# Fitting a minibinder to TnpV

A methionine on one helix of TnpV, a protein from the Terrabacteria group, offers a binder a flexible, nonpolar side chain in a neighbourhood rich in lysines. Here a 93-residue minibinder with three helices is modelled against that site. All structures are computed, and every effect on binding is a judgement about a predicted interface, not a measurement.

Target sequence: MKEGNKKGTINKYGMLRLDYLKAHKKALYTTLLMKDELNNHLVSVSKNAENLLNNLMESYKKSDEKLSEKSKETNQIEWAKIMNNYKITAEEIILNELIYTENV

Starting binder: GNLSPGQRSLVEEIERDIALLKRMLEEIYRQLVEVAGEDKAGALLQQFYARLARVLTELENRHARERKRPLSDAEIVAVVIRVAPQFIAEARQ

Structure prediction before any mutation:
């Protein structure tokens, strides 16, 4: 690993972004490689995706009384079902806005 | 540690793809130093990246319109081979 790359972790969303670039946006992939910016891009996508997920899930918890801590303690199976449905929705937003996009 | 097994595989893929392009770009940089001097060669290399990106993007968009497969590595190399002499000749001026 050579100098110049940003330190950070590439998570599953960063890996999905790499797969997408190599399969469908080869010109952008090649450009990022030439400029030695690919690693930094994938780290940035990874962070932005995780931040967006956390922000969406916190927003859903605040806006839906079925996700209150009281509801969790009294009806945990239903709470988990609703949380999982929101997570599926949040991940679709992440994929469309951050992963499967032409924008850098 | 710092890298998971999936991340090590990702790093290895990137290093493989870089090897071909790196040698070509090193040669282009050397020629830019020769025609324009070290002071200007870095900025000229960045301009070359921008031109190459535009040409590759246009070709990729044409492939999409014609429902062809995405660019191959050979097609990318062919574009570099075609664009580099034109750019270097312009940099002499």
């Amino acid at each position: 690993m050579k100098e110049g790359n940003k330190k950070g972790t590439i998570n599953k969303y960063g890996m999905l972004r790499l797969d997408y670039l190599k399969a469908h946006k080869k010109a952008l992939y090649t450009t990022l490689l030439m400029k030695d910016e690919l690693n930094n891009h994938l780290v940035s996508v990874s962070k932005n995706a995780e931040n967006l997920l956390n922000n969406l899930m916190e927003s859903y918890k605040k806006s839906d009384e079925k996700l209150s801590e009281k509801s969790k303690e009294t009806n945990q199976i239903e709470w988990a079902k609703i949380m999982n449905n929101y997570k599926i929705t949040a991940e679709e937003i992440i994929l469309n806005e951050l992963i499967y996009t032409e924008n850098v | 540690g710092n890298l998971s097994p999936g991340q090590r595989s990702l790093v290895e893929e990137i290093e493989r793809d870089i090897a071909l392009l790196k040698r070509m770009l090193e040669e282009i940089y050397r020629q830019l130093v020769e025609v324009a001097g070290e002071d200007k060669a870095g900025a000229l290399l960045q301009q070359f990246y921008a031109r190459l990106a535009r040409v590759l993007t246009e070709l990729e968009n044409r492939h999409a319109r014609e429902r062809k497969r995405p660019l191959s590595d050979a097609e990318i190399v062919a574009v570099v081979i075609r664009v580099a002499p034109q750019f270097i000749a312009e940099a002499r001026q």

The methionine is target Met34, and binder Leu25, Tyr49 and Leu52 gather around it. Farther along, acidic binder residues form salt bridges with target Lys22 and Lys26. Each round alters the parent, meaning the best design so far, and is compared with it.

## Around target Lys26 and Ala27

Round 1 changes binder glutamate 60 to tryptophan, and predicted binding is lower. Glu60, on helix 2, lies against target Lys25 and Ala27 and hydrogen-bonds to the backbone of Lys26 and Ala27. The variant has no reliable pose, plausibly because a bulky indole cannot accept those bonds. Glu60 stays.

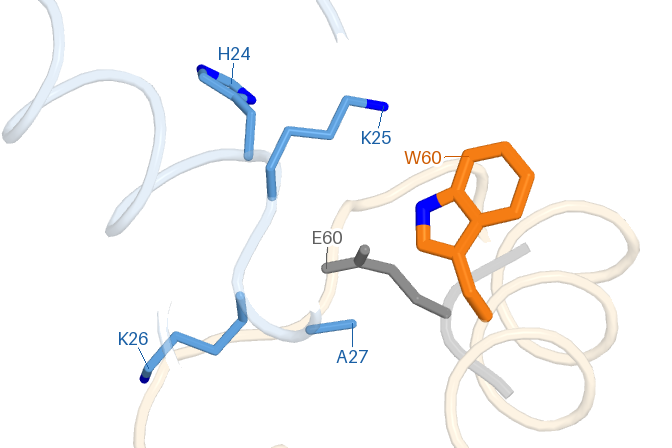
Glutamate 60 (gray) to tryptophan (orange), laid onto the parent's pose, with target His24, Lys25, Lys26 and Ala27 in blue. Here and below, any dashes link polar atoms that lie close in one sampled model; the text goes by what most predictions agree on, which may be fewer bonds.

In round 2, leucine 56 to glycine would, on this prediction, weaken binding. Leu56 covers target Ala27 and Thr30, and without it the binder cannot be placed with confidence. Glycine removes the packing surface and may also loosen helix 2, so the leucine remains.

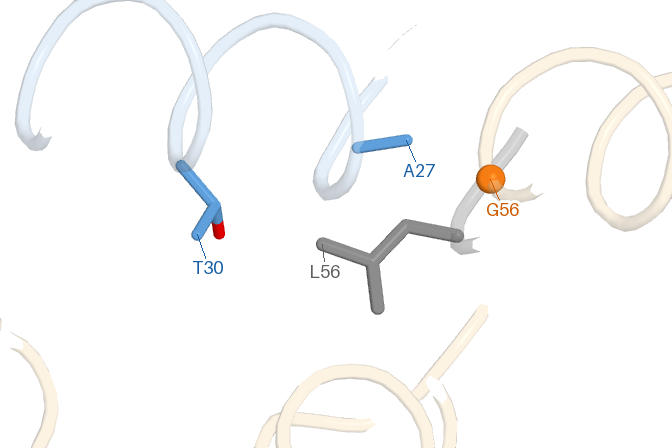
Leucine 56 to glycine, beside target Ala27 and Thr30.

Round 3 examines leucine 71 to alanine, and the result is a computed loss relative to the parent. Leu71 reaches from a binder loop to target Lys26, whose long hydrocarbon stem suits nonpolar partners. Alanine is probably too short for this, and the pose becomes uncertain. The change is dropped.

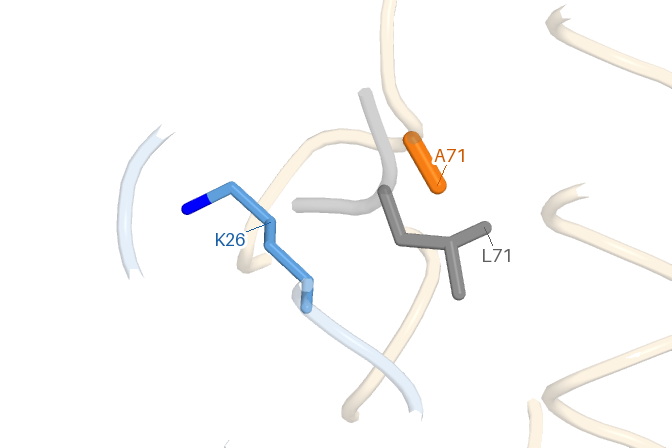
Leucine 71 to alanine, beside target Lys26.

For isoleucine 76 to methionine, in round 4, expected affinity is essentially unaltered. Ile76, on helix 3, rests on target Lys26, whereas methionine only grazes Thr30. Elsewhere, gains and losses seem to cancel: binder Leu10 picks up target Asp19, for instance, while binder Glu13 loses its salt bridge to Lys22. The parent stands.

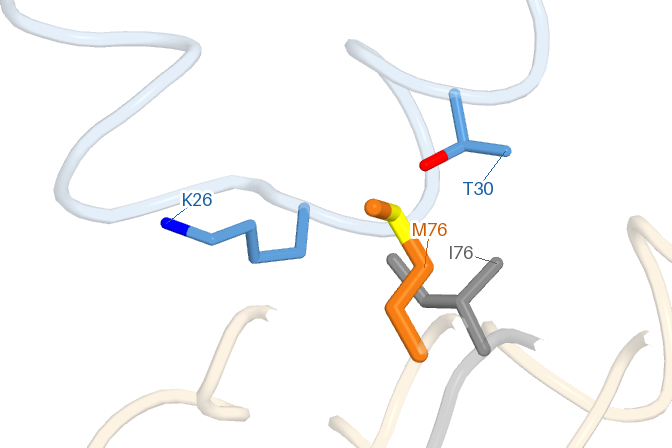
Isoleucine 76 to methionine, with target Lys26 and Thr30.

## Helix 2 and its polar side chains

Round 5 combines tyrosine 49 to phenylalanine with glutamate 60 to glutamine, and modelled binding is lower. One removes a hydroxyl beside target Met34 and Lys35, the other a charge beside the backbone of Lys26 and Ala27. No dependable pose emerges, and neither change can be blamed alone. Both are discarded.

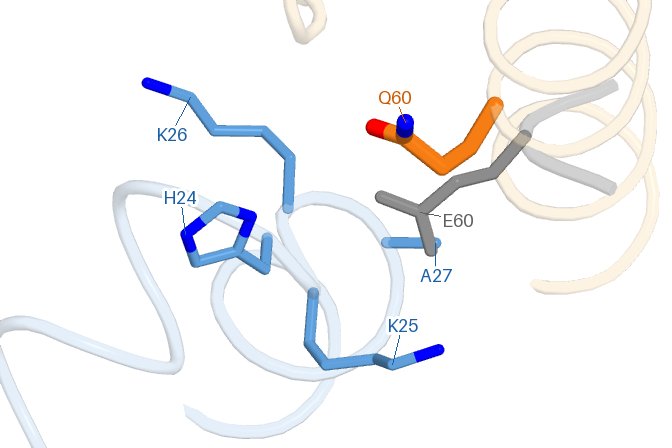
Glutamate 60 to glutamine, with target His24 through Ala27.

Tyrosine 49 to aspartate, in round 6, is predicted to make binding weaker. The ring lies across target Met34 and Lys35, and a short, charged side chain is presumably a poor cover for their nonpolar atoms. The variant's placement is unresolved, and Tyr49 stays.

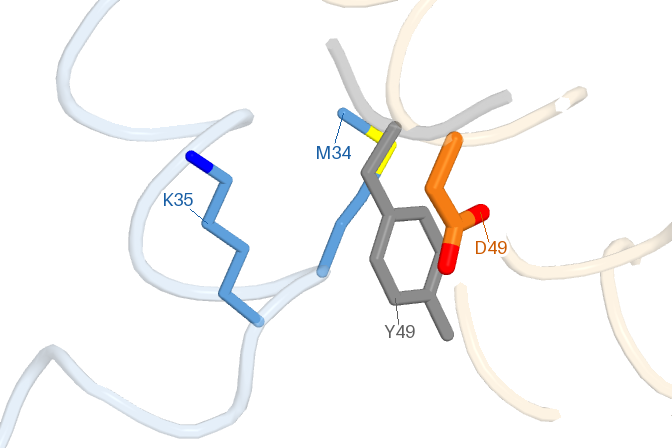
Tyrosine 49 to aspartate, beside target Met34 and Lys35.

## The flanks on helices 1 and 3

Round 7 tests glycine 6 to methionine, and the calculation gives rough parity with the parent. Gly6, early in helix 1, scarcely reaches target Met15. Methionine does pack there, but binder Asp17 stops packing against target Tyr29. An added contact need not bring a net benefit, and this change is not kept.

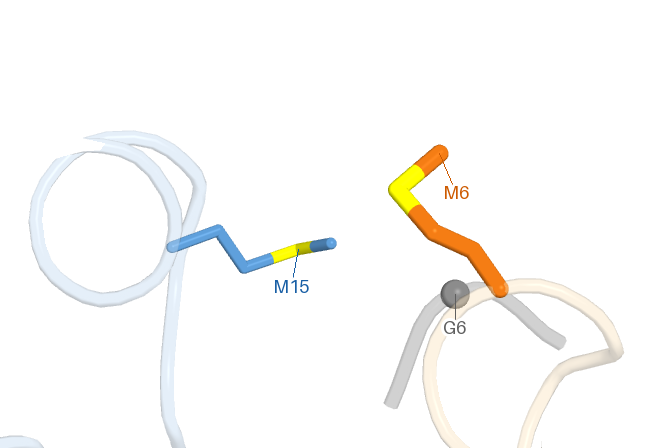
Glycine 6 to methionine, beside target Met15.

With isoleucine 76 to alanine, in round 8, predicted affinity is improved. Alanine still touches target Lys26, and the binder shifts: its Leu10 gains target Asp19 and Lys22, and its Glu13 packs against Lys22, although its Ile14 leaves Leu38. A small side chain may let the binder settle as neither isoleucine nor methionine allows. This variant becomes the parent.

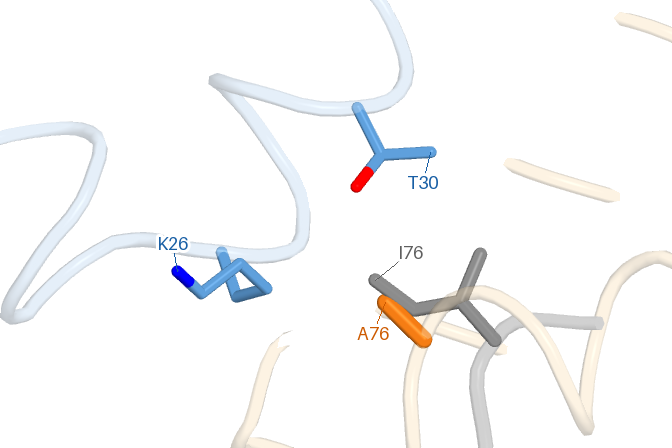
Isoleucine 76 to alanine, with target Lys26 and Thr30.

## Along the helix bearing target Met34

Round 9 tries tyrosine 49 to aspartate in the new parent, and computed binding is far lower. Here Tyr49 hydrogen-bonds to the backbone of target Met34 as well as covering Met34 and Lys35. Aspartate probably does neither job, and again no trustworthy pose results. Tyr49 is retained.

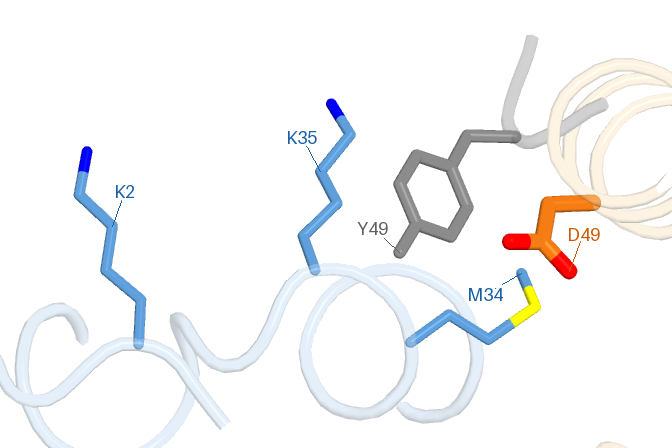
Tyrosine 49 to aspartate, with target Lys2, Met34 and Lys35.

In round 10, threonine 57 to leucine is expected to weaken binding. Either side chain at this helix 2 position merely brushes target Ala27, so the contacts do not explain the loss. Thr57 stays.

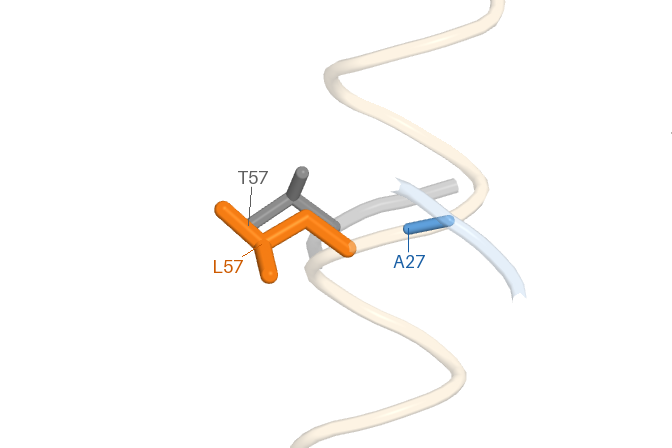
Threonine 57 to leucine, near target Ala27.

Round 11 examines leucine 21 to isoleucine, with a predicted loss against the parent. Both isomers contact target Leu33 and Met34, and binder Phe48 even gains Met34. The contacts offer no clear cause, though branching close to the backbone may suit helix 1 less well. Leu21 remains.

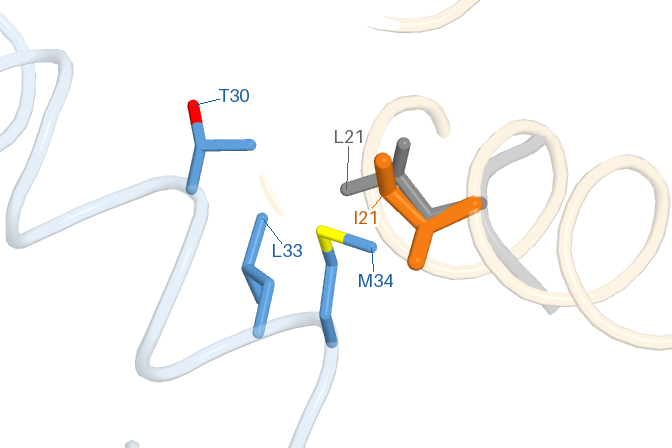
Leucine 21 to isoleucine, with target Thr30, Leu33 and Met34.

Round 12 pairs glycine 1 to serine with leucine 25 to arginine, and modelled affinity is improved. Arg25, on helix 1, preserves the packing against target Met34 and adds a hydrogen bond to its backbone, as befits a hydrocarbon stem tipped with donors. Binder Leu21 and Ala76 gain target Thr30, while helix 1 gives up some packing on target Leu18 and Tyr29. Position 1 makes no lasting contact either way, so arginine is the likelier cause, but it is not tested alone. Both changes carry forward.

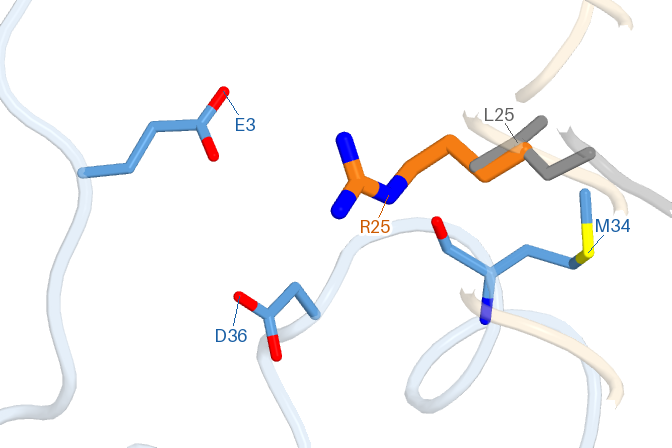
Leucine 25 to arginine, with target Glu3, Met34 and Asp36.

For tyrosine 49 to tryptophan with glutamate 60 to aspartate, in round 13, predicted binding is much lower. Tryptophan still covers target Met34 and Lys35 but lacks the backbone hydrogen bond. The shorter aspartate holds target Ala27 and lets go of Lys25 and Lys26. Binder Glu13 also loses its salt bridge, and some packing on target Thr30 and Thr31 disappears. Either change could be responsible, and neither is kept.

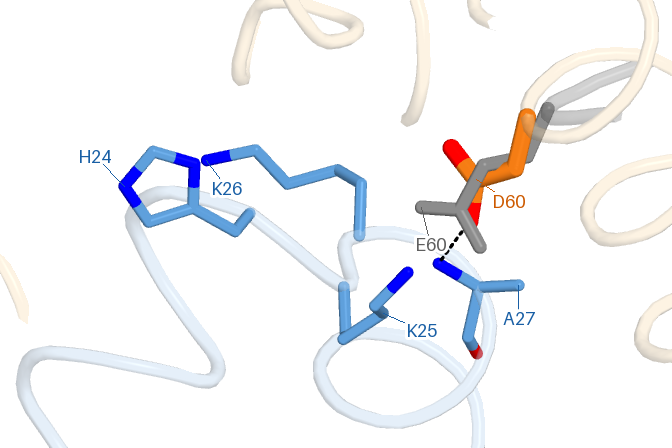
Glutamate 60 to aspartate, with target His24 through Ala27.

## Across helices 1 and 2

In round 14, isoleucine 14 to valine would, by this calculation, strengthen binding. Ile14 touches target Leu18 and Lys22, while valine keeps only Leu18. Binder Leu10 regains Leu18, and binder Leu21 loses target Thr30. Trimming one carbon perhaps lets helix 1 sit more comfortably against Leu18. Val14 joins the parent.

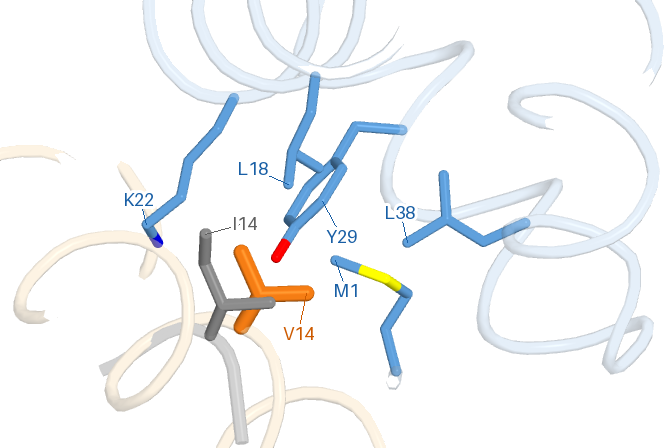
Isoleucine 14 to valine, with target Met1, Leu18, Lys22, Tyr29 and Leu38.

Round 15 tests glutamate 15 to lysine with tyrosine 49 to phenylalanine, and the predicted result is near parity. Position 15 loses its contact with target Met1. Phenylalanine keeps the ring packing without the hydrogen bond, and binder Pro70 gains target His24, possibly in compensation. The parent stands.

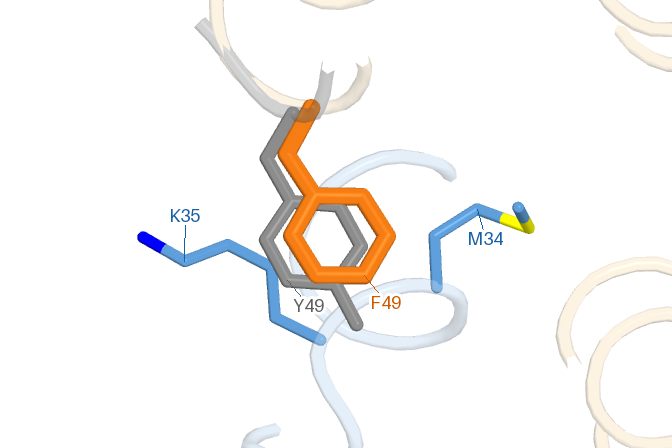
Tyrosine 49 to phenylalanine, beside target Met34 and Lys35.

Round 16 repeats tyrosine 49 to phenylalanine with glutamate 60 to glutamine, and computed affinity is about unaltered. Phenylalanine packs as in round 15, and Pro70 again meets target His24. Glutamine matches glutamate's reach and keeps its backbone hydrogen bonds. This pair is a loss in round 5, which suggests that the intervening changes make the interface more tolerant. It is not adopted.

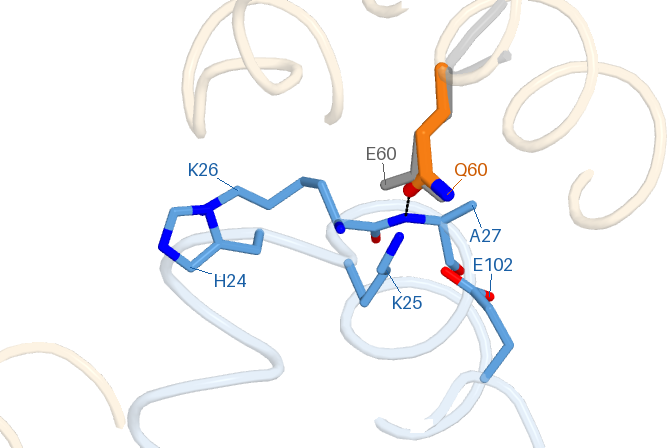
Glutamate 60 to glutamine, with target His24 through Ala27 and Glu102.

## The interface as a whole

The best design is the round 14 variant, carrying Ser1, Val14, Arg25 and Ala76. Its interface is confidently predicted, and it ranks far above the start.

Final binder: SNLSPGQRSLVEEVERDIALLKRMREEIYRQLVEVAGEDKAGALLQQFYARLARVLTELENRHARERKRPLSDAEAVAVVIRVAPQFIAEARQ

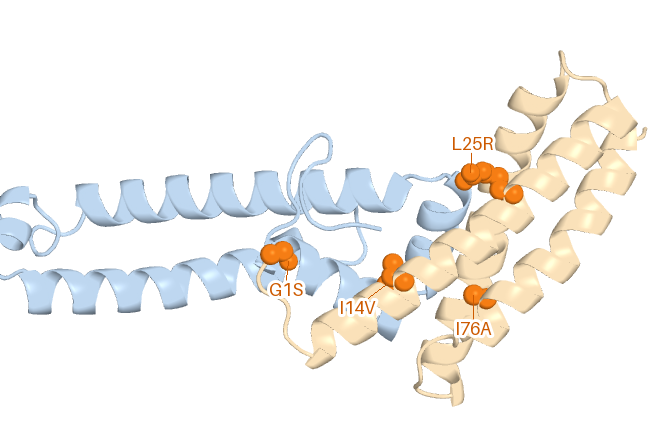
The final complex, with the target pale blue, the binder pale orange and side chains that differ from the start as orange spheres.

The predictions favor surrounding target Met34 with binder Leu21, Arg25, Tyr49 and Leu52, with the arginine and tyrosine also bonding to its backbone. Position 49 appears to need a ring of tyrosine's size, and position 60 a hydrogen-bond acceptor long enough to reach the backbone of both target Lys26 and Ala27. Phenylalanine and glutamine serve there together only in the later parent.

Binder Leu56 and Leu71 supply nonpolar bulk worth keeping, whereas positions 14 and 76 do better with the smaller valine and alanine. Acidic Glu13, Asp17 and Asp73 pair with the target's lysines in the model, though no round tests them. The predictions argue against aspartate at 49, tryptophan at 60, isoleucine at 21, leucine at 57, glycine at 56, alanine at 71, and the combination of Trp49 with Asp60.